A binder for this site on a Hyphomicrobiales glucuronosyltransferase had to cover greasy helical surfaces while also satisfying the polar and charged groups around them. Leucine, isoleucine and phenylalanine side chains lay close to arginines and histidines, so burying one kind of group risked stranding the other.

Target sequence: MILVSVGTQLPFDRLIRAIDDIAPKLDEEIVAQIGVTAYRPSNVTFHKTLAPIAYEDLVKQARVLVSHAGIGTILGAQKHKKPIVIFPRQAQFGEHRNDHQLATCRQLRHYKGVYVAETEAMLLETLQRGDLEPLTSSSAPDRRDGLIRFLRDFIDA

The starting design, an 88-residue helical minibinder: QYDDPRESFATIFFLWAGEERGRELTRLVDRFFELLEQGRADREKAEIFFSKIVETIRAEDPGLGEMAEQEKKYALELVERARRAAAQ

Backbone model:
């Protein structure tokens, strides 16, 4: 199952249209949380909102997550060790104020378990792969705690 | 209203440090941006603050380190832009 989420604050018609267009070419169930998006897909199961428990159950069932790169969706992917495909918002479509976030999202593709699809064609190609790797976190608590301590002391000085 | 490097730093911290430590790092960056807005920190302090983040992350994860470097550059440009605007 493919789980698509656009968050609850901004519409993302281009992503939902892209998923709707490619759904007939994928032999796999797609569930989409569309939030405030006006476009209503005809080829996928969709919800405007999902209760947190229902959303988490879908994340656990998902083979892959598709998102706009919201921190909550990346966290959910990491927590449940799921691959995530980012379909970034772009300023040229009025989806974001500028392309700073697009440039940051593009860098994420070098991270294991994160895939970036900027077009419908890239989205289809990525979702058809059987070899998507899970998103996991590395753990080295000493450096992390050391950085936290340094920054905290720096702010308090 | 304006572009905000705080979301990008939050993503980097979650990927690097996990949820609990990532949230604390995010809170510290948010607090530092508040100090910049209040005039209680300057560009020199911002350079030190963000350089420490970049250096620490890059030592373990060069890919995330490069992302953090790009966000540092953007954050410092925002600081400089705000300084120039205040001088006008």

All structures and outcomes described here came from computation, and no affinity was measured. Each candidate was compared with the baseline, the best design up to that point. Mutations always refer to the binder.

At the start, binder helix 1 lay against target I71, L75, L108 and Y111. Helices 2 and 3 covered the target helix running from R143 to I155, and helix 4 reached target H100, T104 and Q107.

## Candidate 1: Y74F

Y74F left predicted binding about the same. In helix 4, phenylalanine rested against target H100 just as tyrosine had, suggesting that the hydroxyl added little. The baseline was kept.

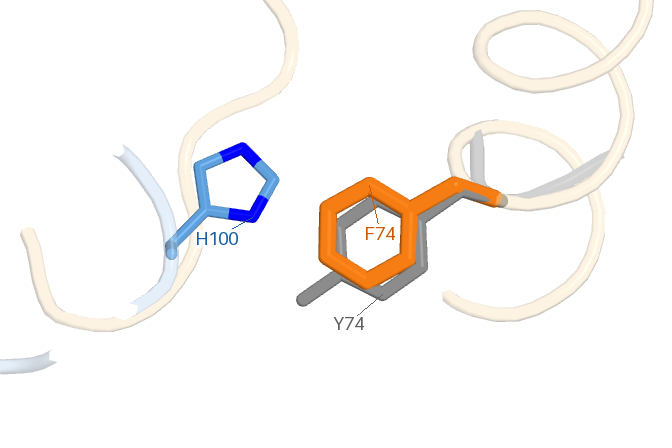
Y74F beside target H100, with the old side chain gray, the new one orange and target residues blue, as in all close-ups. Here and below, any dashes link polar atoms that lie close in one sampled model; the text counts only contacts that most of the models share.

## Candidate 2: W16Y/K45S/Q70D

W16Y/K45S/Q70D was predicted to bind worse and was dropped. In helix 1, W16 had touched target R143, R144 and L147 and made a backbone hydrogen bond to R144; the smaller tyrosine kept only the packing on R144. S45 still met target F154, and D70 gained a hydrogen bond to target H100. The pose shifted, and binder L15 and L64 lost their contacts with target Y111. Losing the broad indole ring was a plausible cause, although no mutation was tested alone.

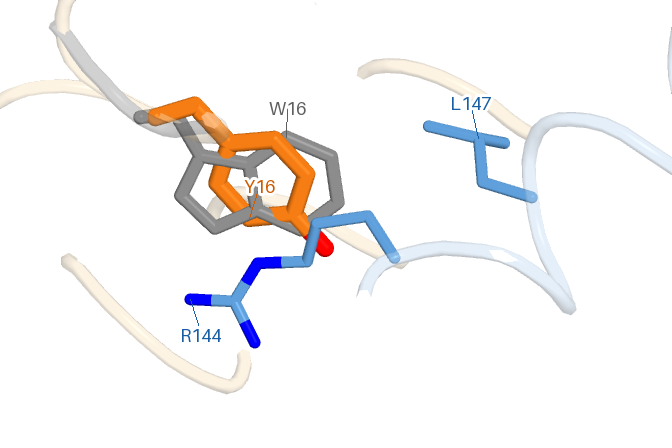
W16Y with target R144 and L147.

## Candidate 3: R31M/F32V/E71Y

The calculation neither favored nor disfavored R31M/F32V/E71Y, so the baseline stood. In helix 2, M31 and V32 both stayed on target I155, but valine no longer reached F154. In helix 4, Y71 gave up the glutamate's hydrogen bonds to target H100 and T104. Binder W16 meanwhile gained backbone hydrogen bonds with target S139, so losses and gains may have offset each other.

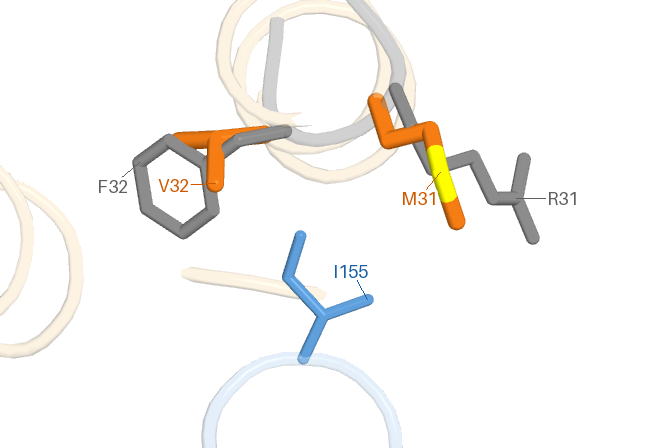
F32V and R31M next to target I155.

## Candidate 4: Q1D

Q1D had a neutral predicted effect and was not retained. The terminal glutamine had no stable partner, whereas aspartate formed a salt bridge with target R97. An ion pair at an exposed, mobile chain end may gain little over contact with water.

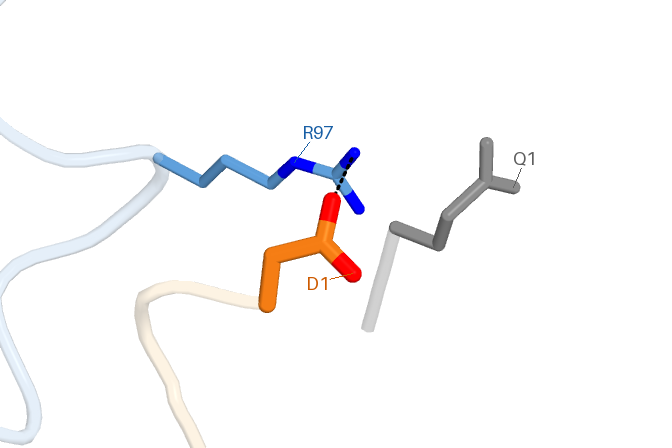
Q1D and target R97.

## Candidate 5: F49L

With F49L, the binder was about as likely to bind as before, by the model. Leucine in helix 3 touched the same target residues as phenylalanine: L151, F154 and I155. Nearby, binder F32 lost target F154 and binder R31 paired with target D156. The patch appeared to accept either an aliphatic or an aromatic side chain. The baseline kept F49.

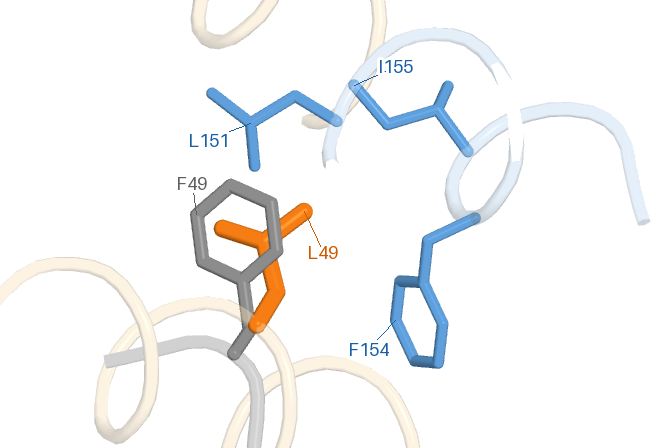
F49L among target L151, F154 and I155.

## Candidate 6: I48M

I48M made no appreciable difference to predicted binding and was set aside. Methionine took over isoleucine's contact from helix 3 to target F154, apparently an even exchange of nonpolar side chains.

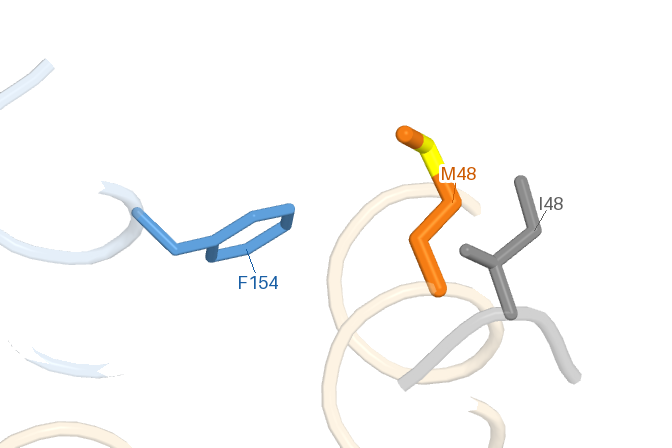
I48M against target F154.

## Candidate 7: E24Y

E24Y was predicted to bind about as well as the baseline, which stayed in place. Tyrosine in helix 2 preserved the packing on target I148 but lost the salt bridge to target R152. Binder R27 also ceased to sit near R152, and relief of that repulsion may have compensated.

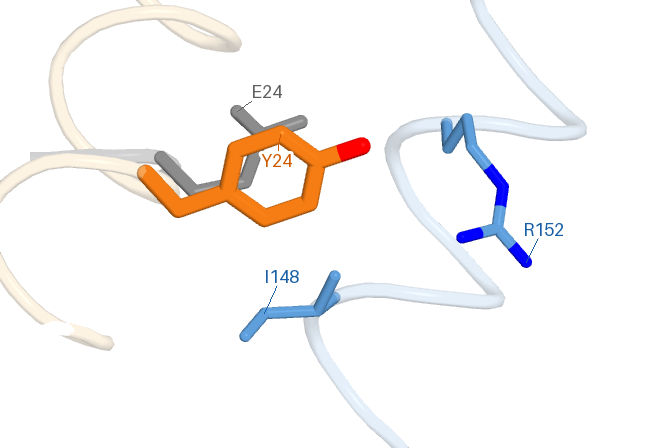
E24Y with target I148 and R152.

## Candidate 8: L15F/F32I/I48F

For L15F/F32I/I48F, the predicted effect was again neutral. In helix 1, F15 traded leucine's packing and backbone hydrogen bond with target Y111 for contacts with I74, L108 and V114, while keeping L135. I32 lost target F154, and F48 spanned target F150 and F154. Hydrophobic contact seemed to be redistributed without net benefit, and the mutations were not kept.

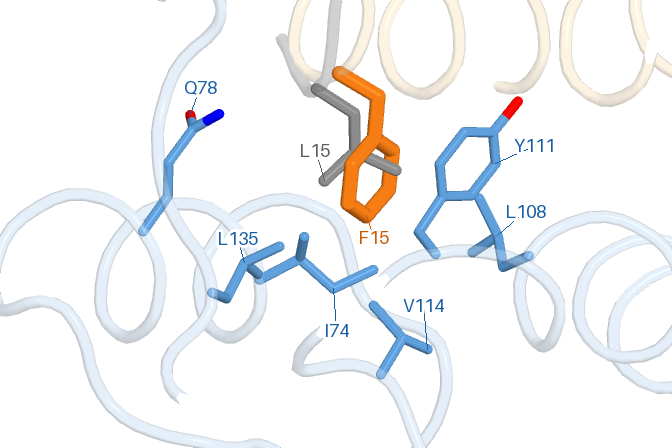
L15F with target I74, Q78, L108, Y111, V114 and L135.

## Candidate 9: T11I

T11I was predicted to improve binding by a large margin. Threonine in helix 1 had leaned on target L108, whereas isoleucine settled against target I71 and I74. Both side chains are beta-branched, but isoleucine replaces the hydroxyl with hydrocarbon, which probably suited these nonpolar neighbors better. Earlier in the helix, binder D4 gained a hydrogen bond to target N98 and contact with H100, and binder S8 bonded to target T104. This suggested that the whole helix was better seated. T11I became the baseline.

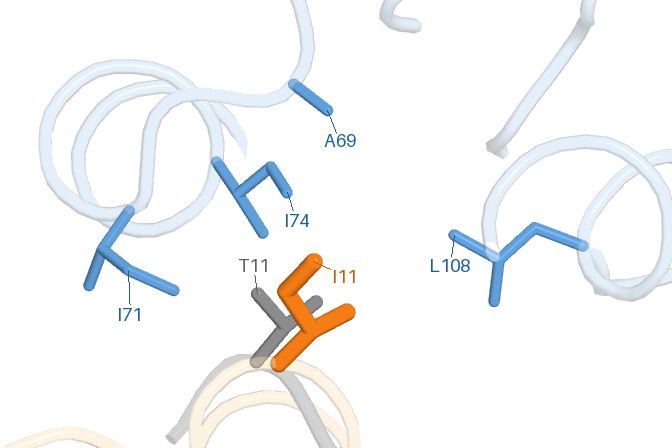
T11I with target A69, I71, I74 and L108.

## Candidate 10: F14W/R31F/K52Q

F14W/R31F/K52Q was disfavored by the calculation and discarded. Each new residue kept its predecessor's partners on the target: W14 had I71, L75 and a backbone hydrogen bond to Q78, F31 had I155, and Q52 had F150. Binder E7 and S8 gained polar contacts, but binder I11 lost target I71. The bulky tryptophan, one turn away, may have crowded it, though the mutations' effects could not be separated.

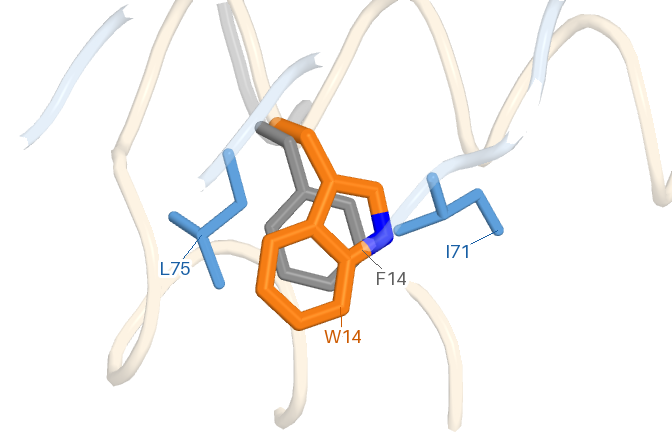
F14W beside target I71 and L75.

## Candidate 11: E7I

E7I was predicted to impair binding. Glutamate in helix 1 had only grazed target H96 and Q101, and isoleucine found no lasting contact. Its neighbors also suffered: binder S8 lost its hydrogen bond and packing with target T104, and binder D4 came off target H100. A greasy side chain probably fitted poorly in this polar region, and the baseline retained E7.

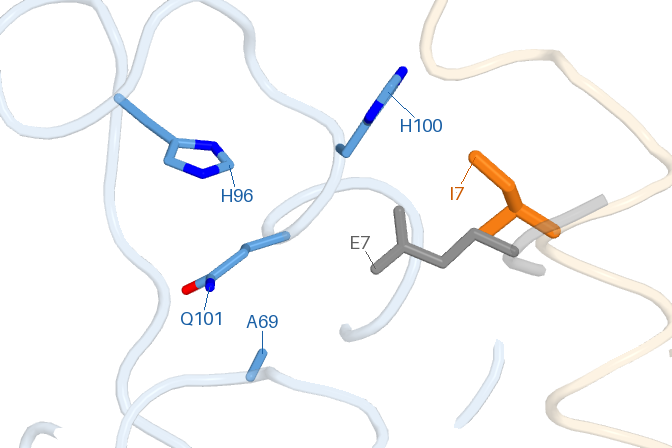
E7I near target A69, H96, H100 and Q101.

## Candidate 12: P5L/L25S/K45R

P5L/L25S/K45R was less likely to bind, by the model, and went no further. L25 in helix 2 had covered target L147 and I148, while the small, polar serine only brushed I148. L5, like the proline, hardly met target H100, and R45 added a hydrogen bond to the backbone of target F154. Binder S8 also lost its bond to target T104. Uncovering the hydrophobic helix face was a likely but unproven cause.

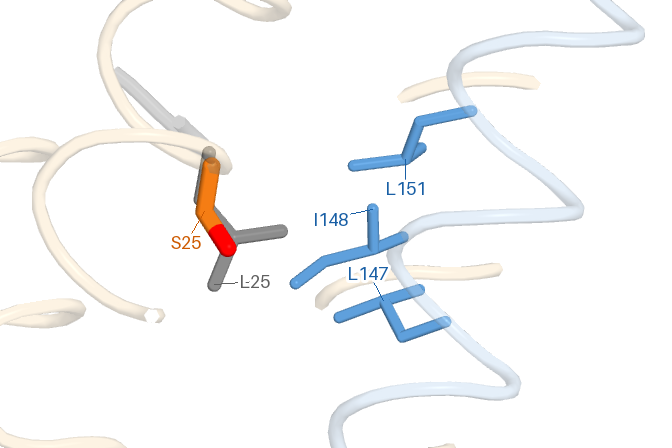
L25S with target L147, I148 and L151.

## Candidate 13: F14I/E60D/G63A

The predicted effect of F14I/E60D/G63A was positive, and all three mutations entered the baseline. I14 kept the contacts with target I71, L75 and Q78 using less bulk. In helix 3, E60 had formed salt bridges with target R143 and R144. The shorter D60 kept the bridge to R143, touched S139 and hydrogen-bonded to the backbone of A140. A63 only skimmed target Y111, although alanine generally stabilizes a helix better than glycine.

Elsewhere, binder W16 exchanged its backbone bond to target R144 for one with S139, binder E7 paired with target R97, and binder S8 bonded to target H100. A closer fit to the target loop around S139 may have helped, but no single mutation could be credited.

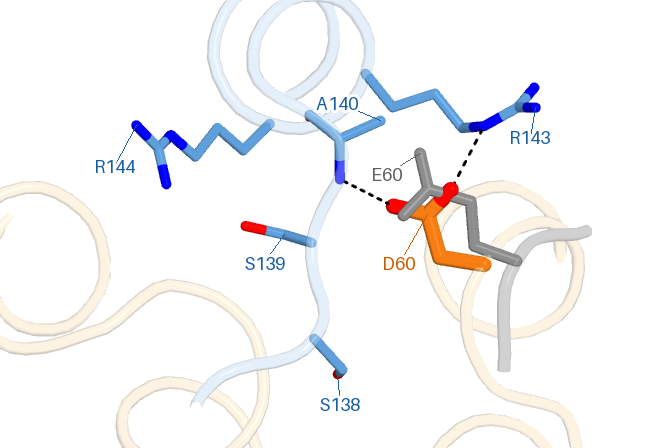
E60D with target S138, S139, A140, R143 and R144.

## Candidate 14: S8N/R21D/E24Q

S8N/R21D/E24Q was predicted to bind far worse and was rejected. N8 retained serine's hydrogen bonds to target H100 and T104, but nearby binder D4 lost target R97, N98 and H100. In helix 2, D21 swapped a salt bridge with target D145 for one with R144, and Q24 gave up the bridge to target R152. With several polar contacts disturbed at once, this candidate alone could not locate the damage.

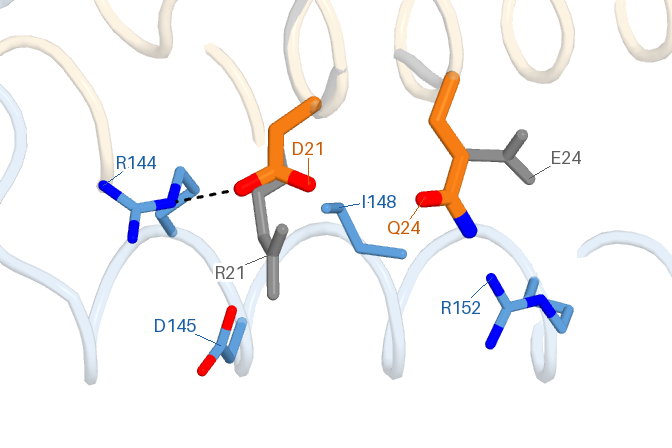
R21D and E24Q with target R144, D145, I148 and R152.

## Candidate 15: S8N

S8N alone was strongly disfavored by the calculation, so the baseline kept serine. Asparagine still bonded to target H100 and T104, and its own contacts did not explain the result. Along helix 1, however, E7 lost its bridge to target R97, I14 lost target I71, and L15 lost target L108. The larger side chain may have nudged the helix out of position. S8N was thus sufficient for a large predicted loss like that of candidate 14.

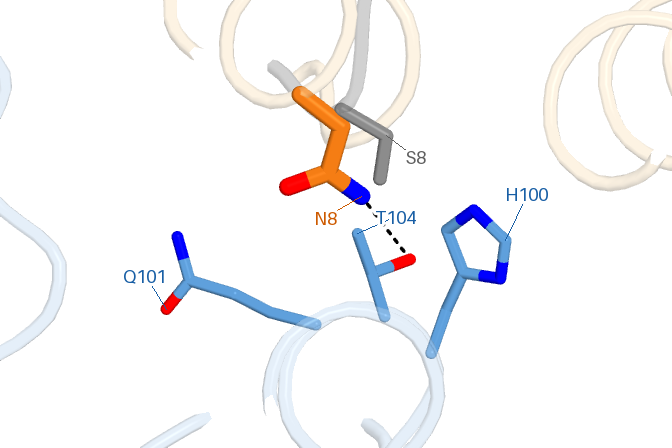
S8N with target H100, Q101 and T104.

## Candidate 16: R21D

By itself, R21D had a negative predicted effect, smaller than that of S8N, and was not adopted. Arginine had paired with target D145 while lying near the like-charged R144, and aspartate reversed both relationships. Both residues touched target R144 and I148, but arginine's long chain may have covered that surface better. Binder I11 also lost target I71, and binder R27 moved back near the positive target R152.

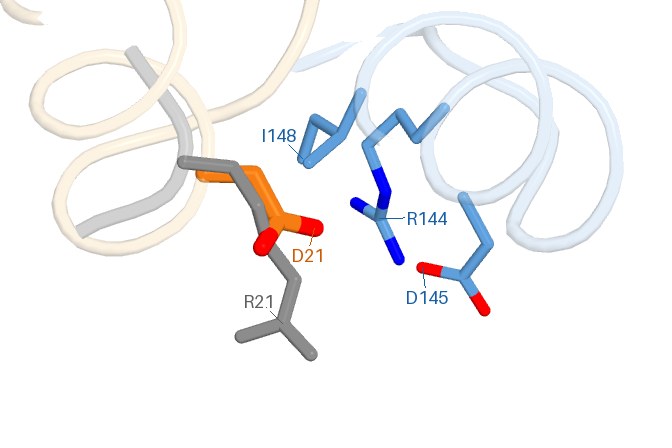
R21D beside target R144, D145 and I148.

## Candidate 17: A10S/E19Q/A63V

A10S/E19Q/A63V was much less likely to bind, by the model, and the baseline was unchanged. S10 pressed on target I71 and V63 on target Y111, where the alanines had made only glancing contact. Q19 touched target L75 as the glutamate had. Binder E7 lost its bridge to target R97, and binder S8 its bond to target H100. A hydroxyl against a nonpolar surface, or a branched valine in a tight helical position, could have been responsible, but the cause was not isolated.

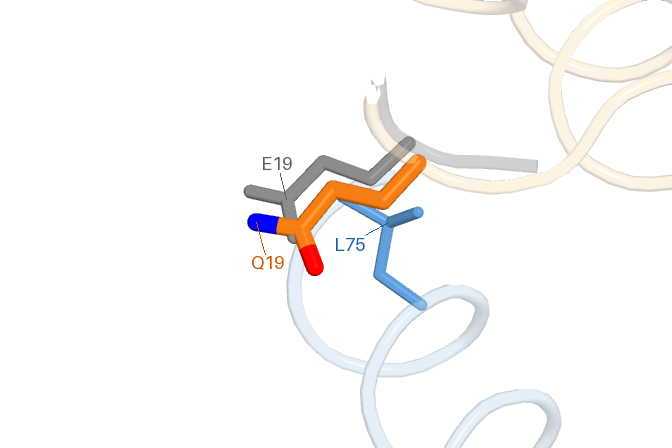
E19Q next to target L75.

## The final design

The best design was candidate 13, which carried T11I/F14I/E60D/G63A. It was predicted to bind far better than the start, and its interface was modelled with confidence.

Final sequence: QYDDPRESFAIIFILWAGEERGRELTRLVDRFFELLEQGRADREKAEIFFSKIVETIRADDPALGEMAEQEKKYALELVERARRAAAQ

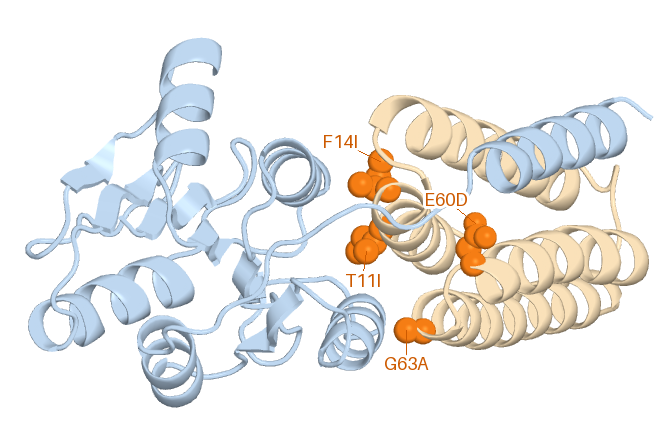
The final complex, with the target pale blue, the binder pale orange and the side chains that differ from the start shown as orange spheres.

## What the target wanted

The predictions favored a helix 1 that matched the change in chemistry along its path. Its polar end used acidic D4 and E7 against target R97, and a small S8 bonding to target H100 and T104. Further along, nonpolar I11, I14 and L15 covered target I71, I74, L75 and L108. Isoleucine at position 11 was the clearest single gain, while asparagine at 8 and isoleucine at 7 were disfavored.

Across the target helix from R143 to I155, the favored designs placed hydrophobic binder residues W16, L25, L28, F32, F49 and I53. At its charged edge they kept arginine at binder position 21, where aspartate was disfavored, and an acid at 60 facing target R143. Binder positions 24, 32, 48, 49 and 74 tolerated the replacements tried, with no predicted gain.

On weaker evidence from combined mutations, the predictions argued against shrinking W16 or L25, enlarging position 14 to tryptophan, or replacing A10 and A63 with serine and valine. A new salt bridge or hydrogen bond was no guarantee of better predicted binding, and most disfavored candidates had lost contacts along helix 1.